# Tuning an antibody against phosphoribosylglycinamide formyltransferase

The starting design is an antibody Fv that sits across a largely helical patch of phosphoribosylglycinamide formyltransferase from Negativicutes. Every structure and binding outcome here comes from computation, and none from measurement.

Target: MTGEELALEIRKLLLIEGNISETQAAKLIGMSQQNFSQKLKSGTLRYSEVNKLLNALGYEITWNKTKSPNND

Starting design: VH: QVQLQQSGAELVRPGASVTLSCKASGYPLSKLFVHWVKQTPVHGLEWIGTIYAYTDSIAYNQKFKGKAILTAGKSSSTAYMELRSLTSEDSAVYYCTGGIVQPKYWGQGTLVTVSA VL: DVVMTQTPLSLPVSLGDQASISCRSSQSAEDEDGTINVHWYLQKPGQSPNLLIYKVSNRASGVPDRFSGSGSGTDFTLKISRVEAEDLGVYFCSQEGPDSLTFGGGTKLEIK

Predicted complex (target, then binder):
Amino acid sequence: MTGEELALEIRKLLLIEGNISETQAAKLIGMSQQNFSQKLKSGTLRYSEVNKLLNALGYEITWNKTKSPNND
Amino acid sequence: QVQLQQSGAELVRPGASVTLSCKASGYPLSKLFVHWVKQTPVHGLEWIGTIYAYTDSIAYNQKFKGKAILTAGKSSSTAYMELRSLTSEDSAVYYCTGGIVQPKYWGQGTLVTVSA
Amino acid sequence: DVVMTQTPLSLPVSLGDQASISCRSSQSAEDEDGTINVHWYLQKPGQSPNLLIYKVSNRASGVPDRFSGSGSGTDFTLKISRVEAEDLGVYFCSQEGPDSLTFGGGTKLEIK
Repeated sequence: MTGEELALEIRKLLLIEGNISETQAAKLIGMSQQNFSQKLKSGTLRYSEVNKLLNALGYEITWNKTKSPNND
Repeated sequence: QVQLQQSGAELVRPGASVTLSCKASGYPLSKLFVHWVKQTPVHGLEWIGTIYAYTDSIAYNQKFKGKAILTAGKSSSTAYMELRSLTSEDSAVYYCTGGIVQPKYWGQGTLVTVSA
Repeated sequence: DVVMTQTPLSLPVSLGDQASISCRSSQSAEDEDGTINVHWYLQKPGQSPNLLIYKVSNRASGVPDRFSGSGSGTDFTLKISRVEAEDLGVYFCSQEGPDSLTFGGGTKLEIK
């Protein structure tokens, strides 16, 4: 997932969770609105920042191992 | 469901302090913005302050700085408001209200009566 | 700080009438990204306020379709398309800023 794709997914999530503005999203993680919006636009949000935002909204980031492509 | 349960009515003397509580169930209190609101017939609904324990943020209405002190207990899932140096002007119904974003859930209110 | 001014203060209606309540903010209610944190609440007698509309036009869960909100800039409106007896009470608008929360003075909906 690129930073641009991540930014789109975050904006979709903010809409679904109640039309959350970028100003409000920044508050959820203790960041200034200007800093949050710039990081979102540039795709430079750290994993810790994304995880903190998602956890504030009731989401967990998990890893799922995919099936082996071959019969072993 | 998220519910906010407030402590019971208080009858207190001028000059004393009182601590009101607001317990969240159905969702972690630390992930809610918890606002405290005073209601009187004269002034309607007045915002006192907001606590957000997830980031350790507190904001106060300037009018209530020094009057109100907001805290939260992580393990008890309870927000607290201490009202200091009570006068008859502090007699009101006090609400806690909160949500993940906008104020959505409201406690039932706590009547505080300050009698000389 | 932002001042929210509601009109009318009292709104008598017959059952089935449309009702319209106005709320005006002293400053633009839009934040830098264009989002408007103006909300509407109903406080029924002896109860705490209940959220009806959030962010101008979004109905809260369980709120009937007869309630609608609109507005922009400084002017906001709550409409009830057909008033029912259960709609009695005091309606409040609010504006939520970065470090503030402000309420309108209230509009009492009365059924004749």

HC and LC mark the antibody's heavy and light chains, each numbered sequentially. HC Phe33 and Tyr52 gather around target Leu28, while HC Lys31 and Tyr54 reach the helix bearing target Lys52, Asn55 and Ala56. LC Asp31, Asp33 and Thr35, in CDR-L1, meet target Ser21 to Thr23, where a loop becomes a helix.

## 1. LC Thr35Val/Glu96Leu/Pro98Glu

Q: Does LC Thr35Val/Glu96Leu/Pro98Glu leave binding intact?

A: Yes, and predicted binding improves, making this mutant the current lead. LC Val35 trades a hydroxyl for a methyl and still rests against target Ser21. In CDR-L3, Leu96 loses a marginal contact with target Gln24, while Glu98 keeps the backbone hydrogen bond to target Lys27. LC Lys55 gains a bond to the target's Gly18 backbone. No single mutation can take the credit.

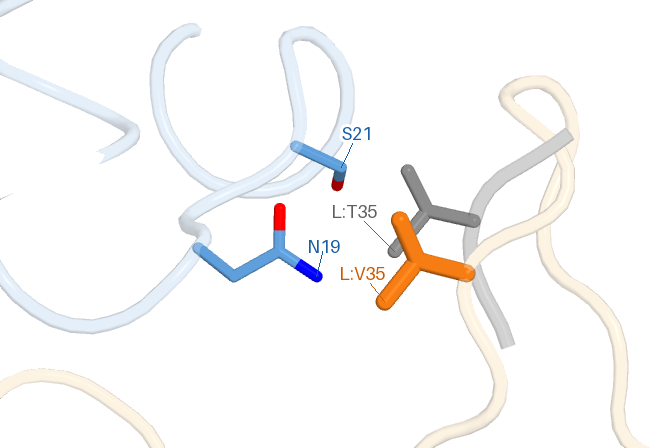
LC Thr35Val beside target Asn19 and Ser21, with the old side chain gray, the new one orange and target residues blue. Here and below, any dashes link polar atoms that lie close in one sampled model; only those that persist from model to model count as bonds in the text.

## 2. LC Glu32Pro

Q: Does LC Glu32Pro bind more or less avidly than the current lead?

A: About equally, by prediction, so the lead stays. The CDR-L1 glutamate only grazes target Thr23 and Gln33, whereas proline settles against Thr23. This peripheral position seems to tolerate a rigid, uncharged ring.

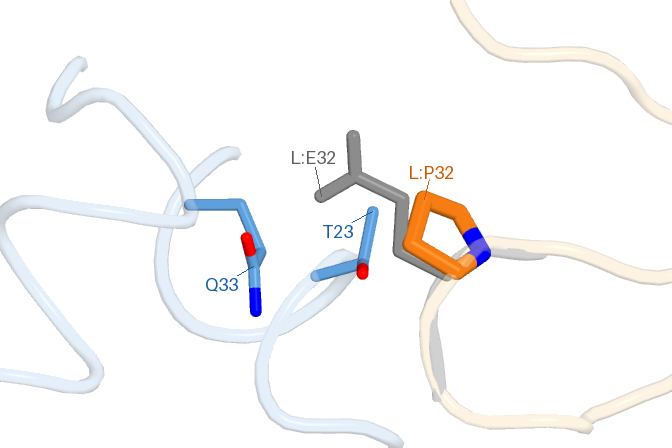
LC Glu32Pro with target Thr23 and Gln33.

## 3. HC Tyr52Met

Q: Would HC Tyr52Met hurt how the antibody sticks?

A: Yes, it is predicted to hurt badly, and is dropped. This CDR-H2 tyrosine lies against target Leu28 and hydrogen-bonds to its backbone. With methionine, no reliable bound arrangement emerges. A flexible thioether probably cannot replace the flat ring and its hydroxyl.

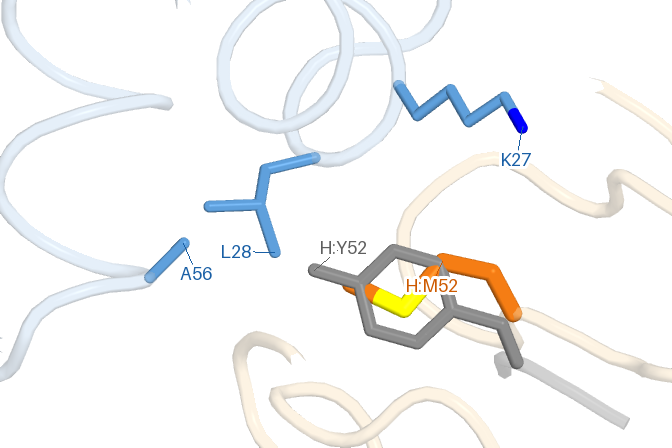
HC Tyr52Met with target Lys27, Leu28 and Ala56.

## 4. HC Val101Thr and LC Asp31His/Val35Ser

Q: Would you keep or drop HC Val101Thr with LC Asp31His/Val35Ser?

A: Drop it; predicted binding suffers. In CDR-H3, Thr101 preserves valine's contacts with target Ile20 and Gln24. However, LC His31 loses the hydrogen bond to target Ser21, and LC Ser35 and Asp33 no longer sit snugly against that serine. A loosened CDR-L1 may outweigh the new bonds that LC Asn37 and Lys55 make to target Gln24.

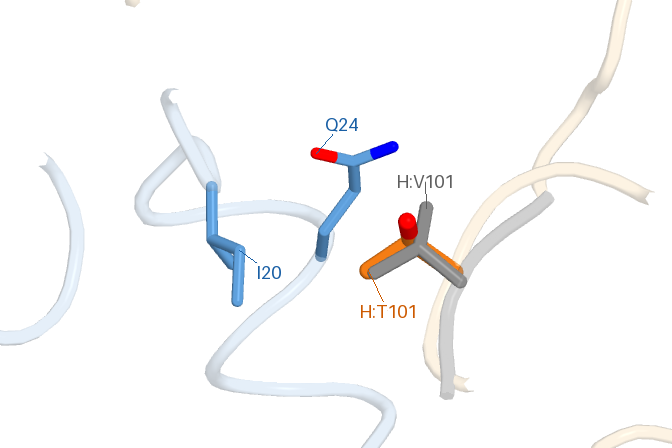
HC Val101Thr with target Ile20 and Gln24.

## 5. LC Asp31Glu

Q: What is the expected effect of LC Asp31Glu on binding?

A: Essentially none is expected, and the lead stands. The longer acid hydrogen-bonds to target Thr23 as well as Ser21, but LC Asp33 loses its own bonds to Thr23. Gain and loss may cancel.

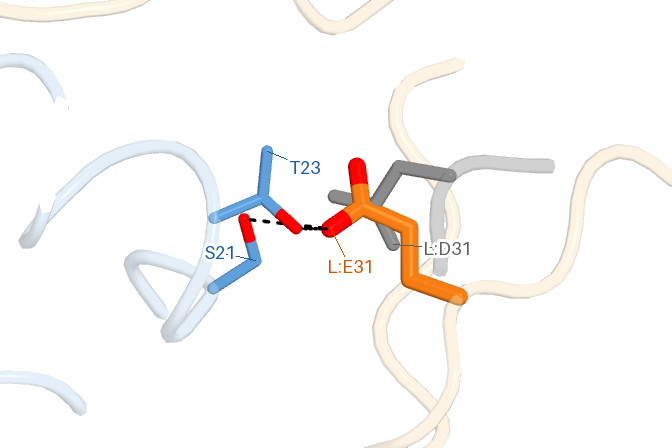
LC Asp31Glu with target Ser21 and Thr23.

## 6. LC Lys55Gly

Q: Does LC Lys55Gly retain less affinity than the current lead?

A: Yes, its predicted affinity is lower, so lysine stays. This CDR-L2 residue bonds to the backbone of target Gly18 and leans on Asn19. Glycine, lacking a side chain, scarcely reaches Asn19. New contacts elsewhere apparently cannot replace that hold on the target's loop.

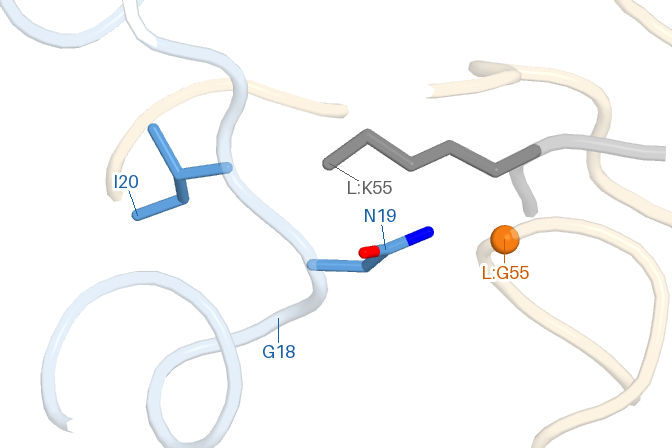
LC Lys55Gly with target Gly18, Asn19 and Ile20.

## 7. HC Phe33Arg and LC Asp31Asn/Asp33Ala

Q: Does HC Phe33Arg with LC Asp31Asn/Asp33Ala leave binding intact?

A: No, predicted binding is severely impaired, and the mutant is discarded. In the lead, HC Phe33 covers target Lys27 and Leu28, LC Asp31 bonds to target Ser21, and LC Asp33 bonds to target Glu22, Thr23 and Gln33. The mutant cannot be placed with confidence. Removing both acids could be responsible, as could putting arginine beside a target lysine.

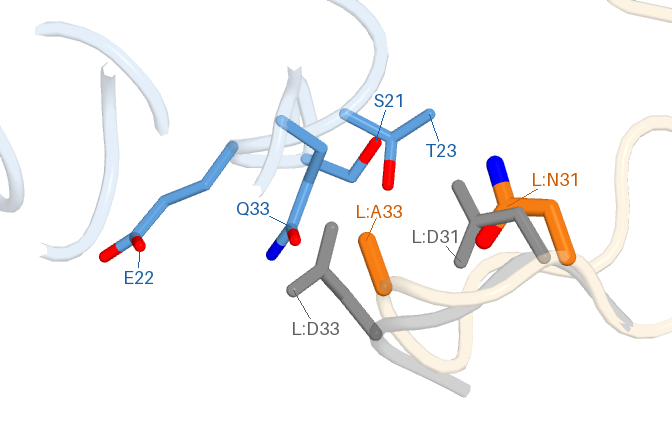
LC Asp31Asn/Asp33Ala, overlaid on the earlier design's pose, with target Ser21, Glu22, Thr23 and Gln33.

## 8. HC Tyr54Met/Ile100Val and LC Asp33Thr

Q: Does HC Tyr54Met/Ile100Val with LC Asp33Thr bind more or less avidly than the current lead?

A: Far less avidly, by prediction, so the lead is kept. HC Tyr54 normally bonds to the target's Lys52 backbone and lies against Lys52 and Ala56, while HC Ile100 only brushes the target. The mutant has no dependable pose. Losing the tyrosine or the LC Asp33 hydrogen bonds seems the likelier cause.

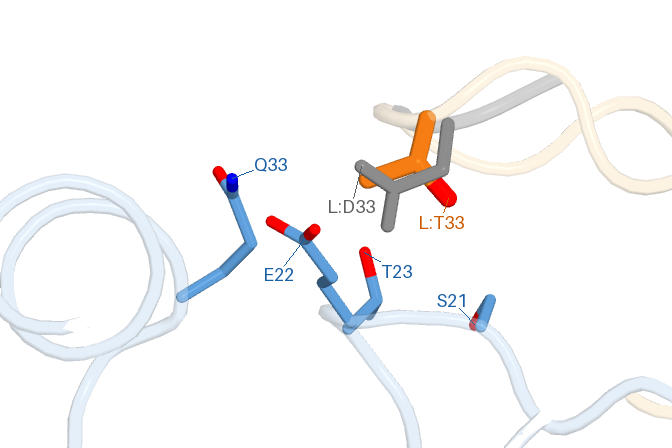
LC Asp33Thr with target Ser21, Glu22, Thr23 and Gln33.

## 9. HC Phe33Ile

Q: Would HC Phe33Ile hurt the antibody's grip?

A: Yes, the predicted loss is large, so phenylalanine stays. Its ring in CDR-H1 rests on target Lys27 and Leu28, and with isoleucine no convincing complex forms. Hydrophobicity alone seems insufficient: a broad, flat face probably fits here better than a branched chain.

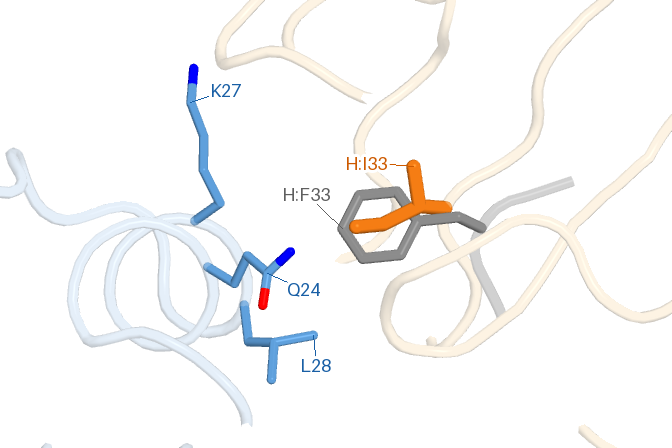
HC Phe33Ile with target Gln24, Lys27 and Leu28.

## 10. HC Val101Asp and LC Glu32Pro/Tyr54Lys

Q: Would you keep or drop HC Val101Asp with LC Glu32Pro/Tyr54Lys?

A: Keep it; predicted binding improves, and it becomes the current lead. HC Asp101 contacts target Gln24 but gives up valine's packing against Ile20. The HC Ile100 backbone now bonds to target Gln24, and LC Lys55 to the target's Asn19 backbone. LC Pro32 and framework Lys54 stay at the fringe. The new hydrogen bonds may explain the gain, though which mutation brings them is unresolved.

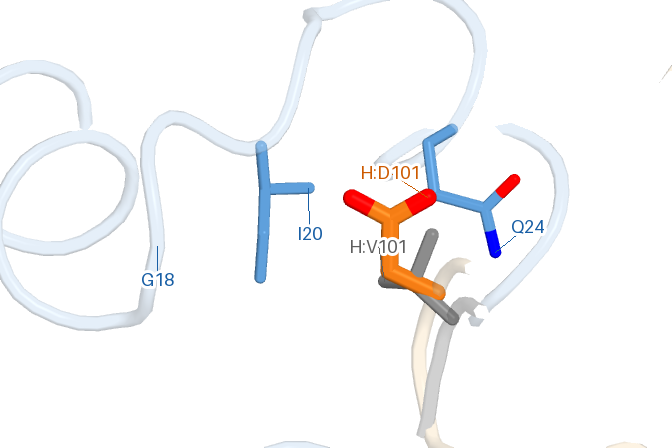
HC Val101Asp with target Gly18, Ile20 and Gln24.

## 11. HC Tyr52Arg/Ile100Arg and LC Glu98Ile

Q: How is HC Tyr52Arg/Ile100Arg with LC Glu98Ile expected to affect binding?

A: It is expected to diminish binding greatly, and is set aside. In the lead, these positions hydrogen-bond to target Leu28, Gln24 and Lys27, respectively; the mutant finds no trustworthy placement. Losing HC Tyr52 may suffice, as the methionine mutant suggests, and bulky positive charges probably suit the Leu28 patch poorly.

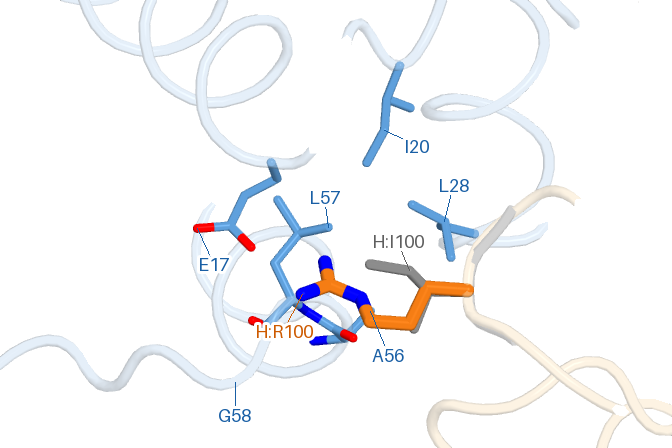
HC Ile100Arg, overlaid on the earlier design's pose, with target Ile20, Leu28, Ala56 and Leu57.

## 12. LC Asp31Glu

Q: Does LC Asp31Glu, now made in the current lead, retain less affinity?

A: No, it is predicted to hold more, and becomes the current lead. Glutamate again bonds to target Ser21 and Thr23, where aspartate reaches only Ser21. This time LC Asn37 also bonds to target Ser21 and HC Phe33 meets target Gln24, although some other HC contacts lapse. The same mutation is neutral in mutant 5, so its value apparently depends on the surrounding sequence.

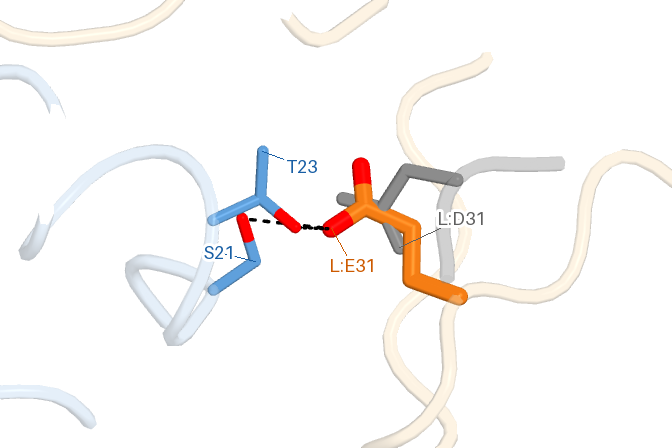
LC Asp31Glu beside target Ser21 and Thr23.

## 13. HC Tyr52Asn/Asp101Asn and LC Asp33Ile

Q: Does HC Tyr52Asn/Asp101Asn with LC Asp33Ile leave binding intact?

A: No, computed binding falls sharply, and the lead stays. No credible pose remains to inspect. HC Asp101 only skims the target in the lead, so suspicion falls on removing the HC Tyr52 ring from target Leu28 and the LC Asp33 carboxylate from beside the target's Glu22 backbone.

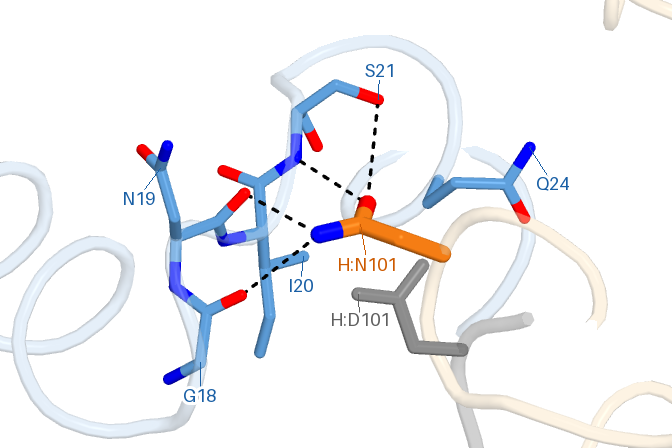
HC Asp101Asn with target Gly18, Ile20 and Gln24.

## 14. HC Asp101Pro and LC Asp33His/Glu98Lys

Q: Does HC Asp101Pro with LC Asp33His/Glu98Lys bind more or less avidly than the current lead?

A: Much less avidly, as modelled, so it is dropped. In the lead, LC Glu98 touches target Thr23 and bonds to Lys27 and Gln33. Reversing its charge, replacing LC Asp33 or constraining CDR-H3 with proline could each matter, but the mutant's placement is too uncertain for contacts to explain the loss.

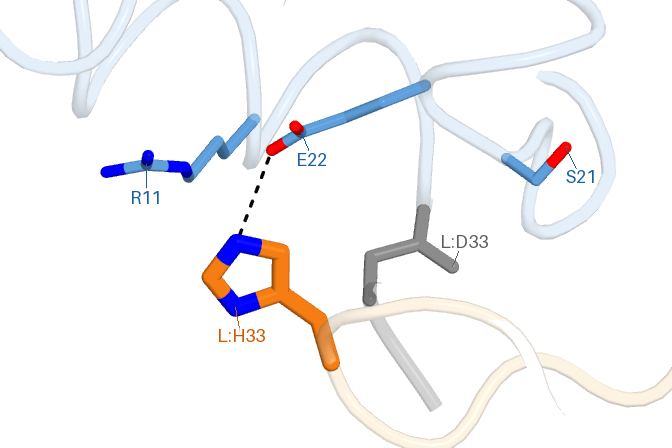
LC Asp33His with target Arg11, Ser21 and Glu22.

## 15. HC Thr55Ile and LC Asp33Ser/Asn37Gly

Q: Would HC Thr55Ile with LC Asp33Ser/Asn37Gly hurt binding?

A: Yes, it is predicted to hurt greatly, and the lead is unchanged. In CDR-H2, Ile55 keeps threonine's contact with target Ile29 but loses Gly30. LC Ser33 hardly reaches target Ser21 and Glu22, and LC Gly37 forfeits the bond to Ser21. Shortening these CDR-L1 side chains plausibly dismantles their polar network.

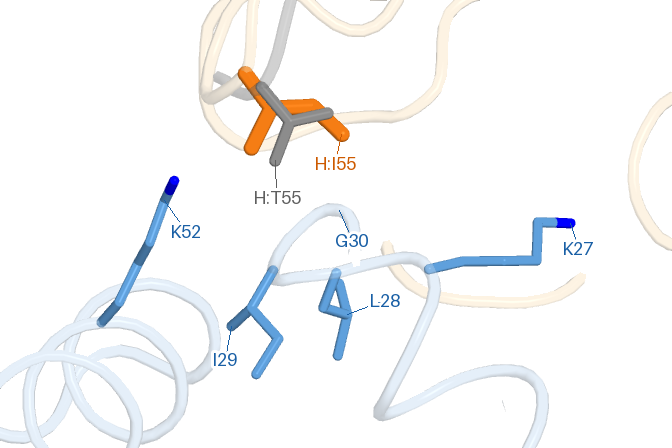
HC Thr55Ile with target Leu28, Ile29 and Gly30.

## What this target wants

The best design is mutant 12, predicted to bind far better than the start. It carries HC Val101Asp and LC Asp31Glu/Glu32Pro/Thr35Val/Tyr54Lys/Glu96Leu/Pro98Glu.

Final design: VH: QVQLQQSGAELVRPGASVTLSCKASGYPLSKLFVHWVKQTPVHGLEWIGTIYAYTDSIAYNQKFKGKAILTAGKSSSTAYMELRSLTSEDSAVYYCTGGIDQPKYWGQGTLVTVSA VL: DVVMTQTPLSLPVSLGDQASISCRSSQSAEEPDGVINVHWYLQKPGQSPNLLIKKVSNRASGVPDRFSGSGSGTDFTLKISRVEAEDLGVYFCSQLGEDSLTFGGGTKLEIK

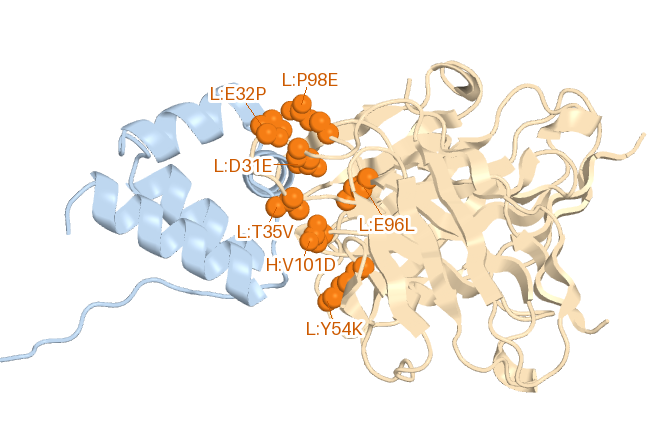
The final complex, with the target pale blue, the antibody pale orange and side chains that differ from the start as orange spheres.

The predictions favor aromatic rings around target Leu28. Single mutations support HC Phe33 and Tyr52, while the case for HC Tyr54, beside target Lys52, rests on a combined mutant. They also favor a long hydrogen-bond donor, LC Lys55, at target Gly18 and Asn19.

Around target Ser21 to Thr23, they favor LC Glu31, Asp33 and Asn37, plausibly because hydroxyls and the exposed backbone amides at a helix's start welcome hydrogen-bond acceptors. Despite the like charge of nearby target Glu22, every mutant replacing LC Asp33 fares far worse, though none changes it alone.

LC position 32 appears to have room for variation. The predictions argue against replacing the central rings with flexible, branched or charged side chains, and against trimming the polar side chains that reach the target's loop and first helical turn.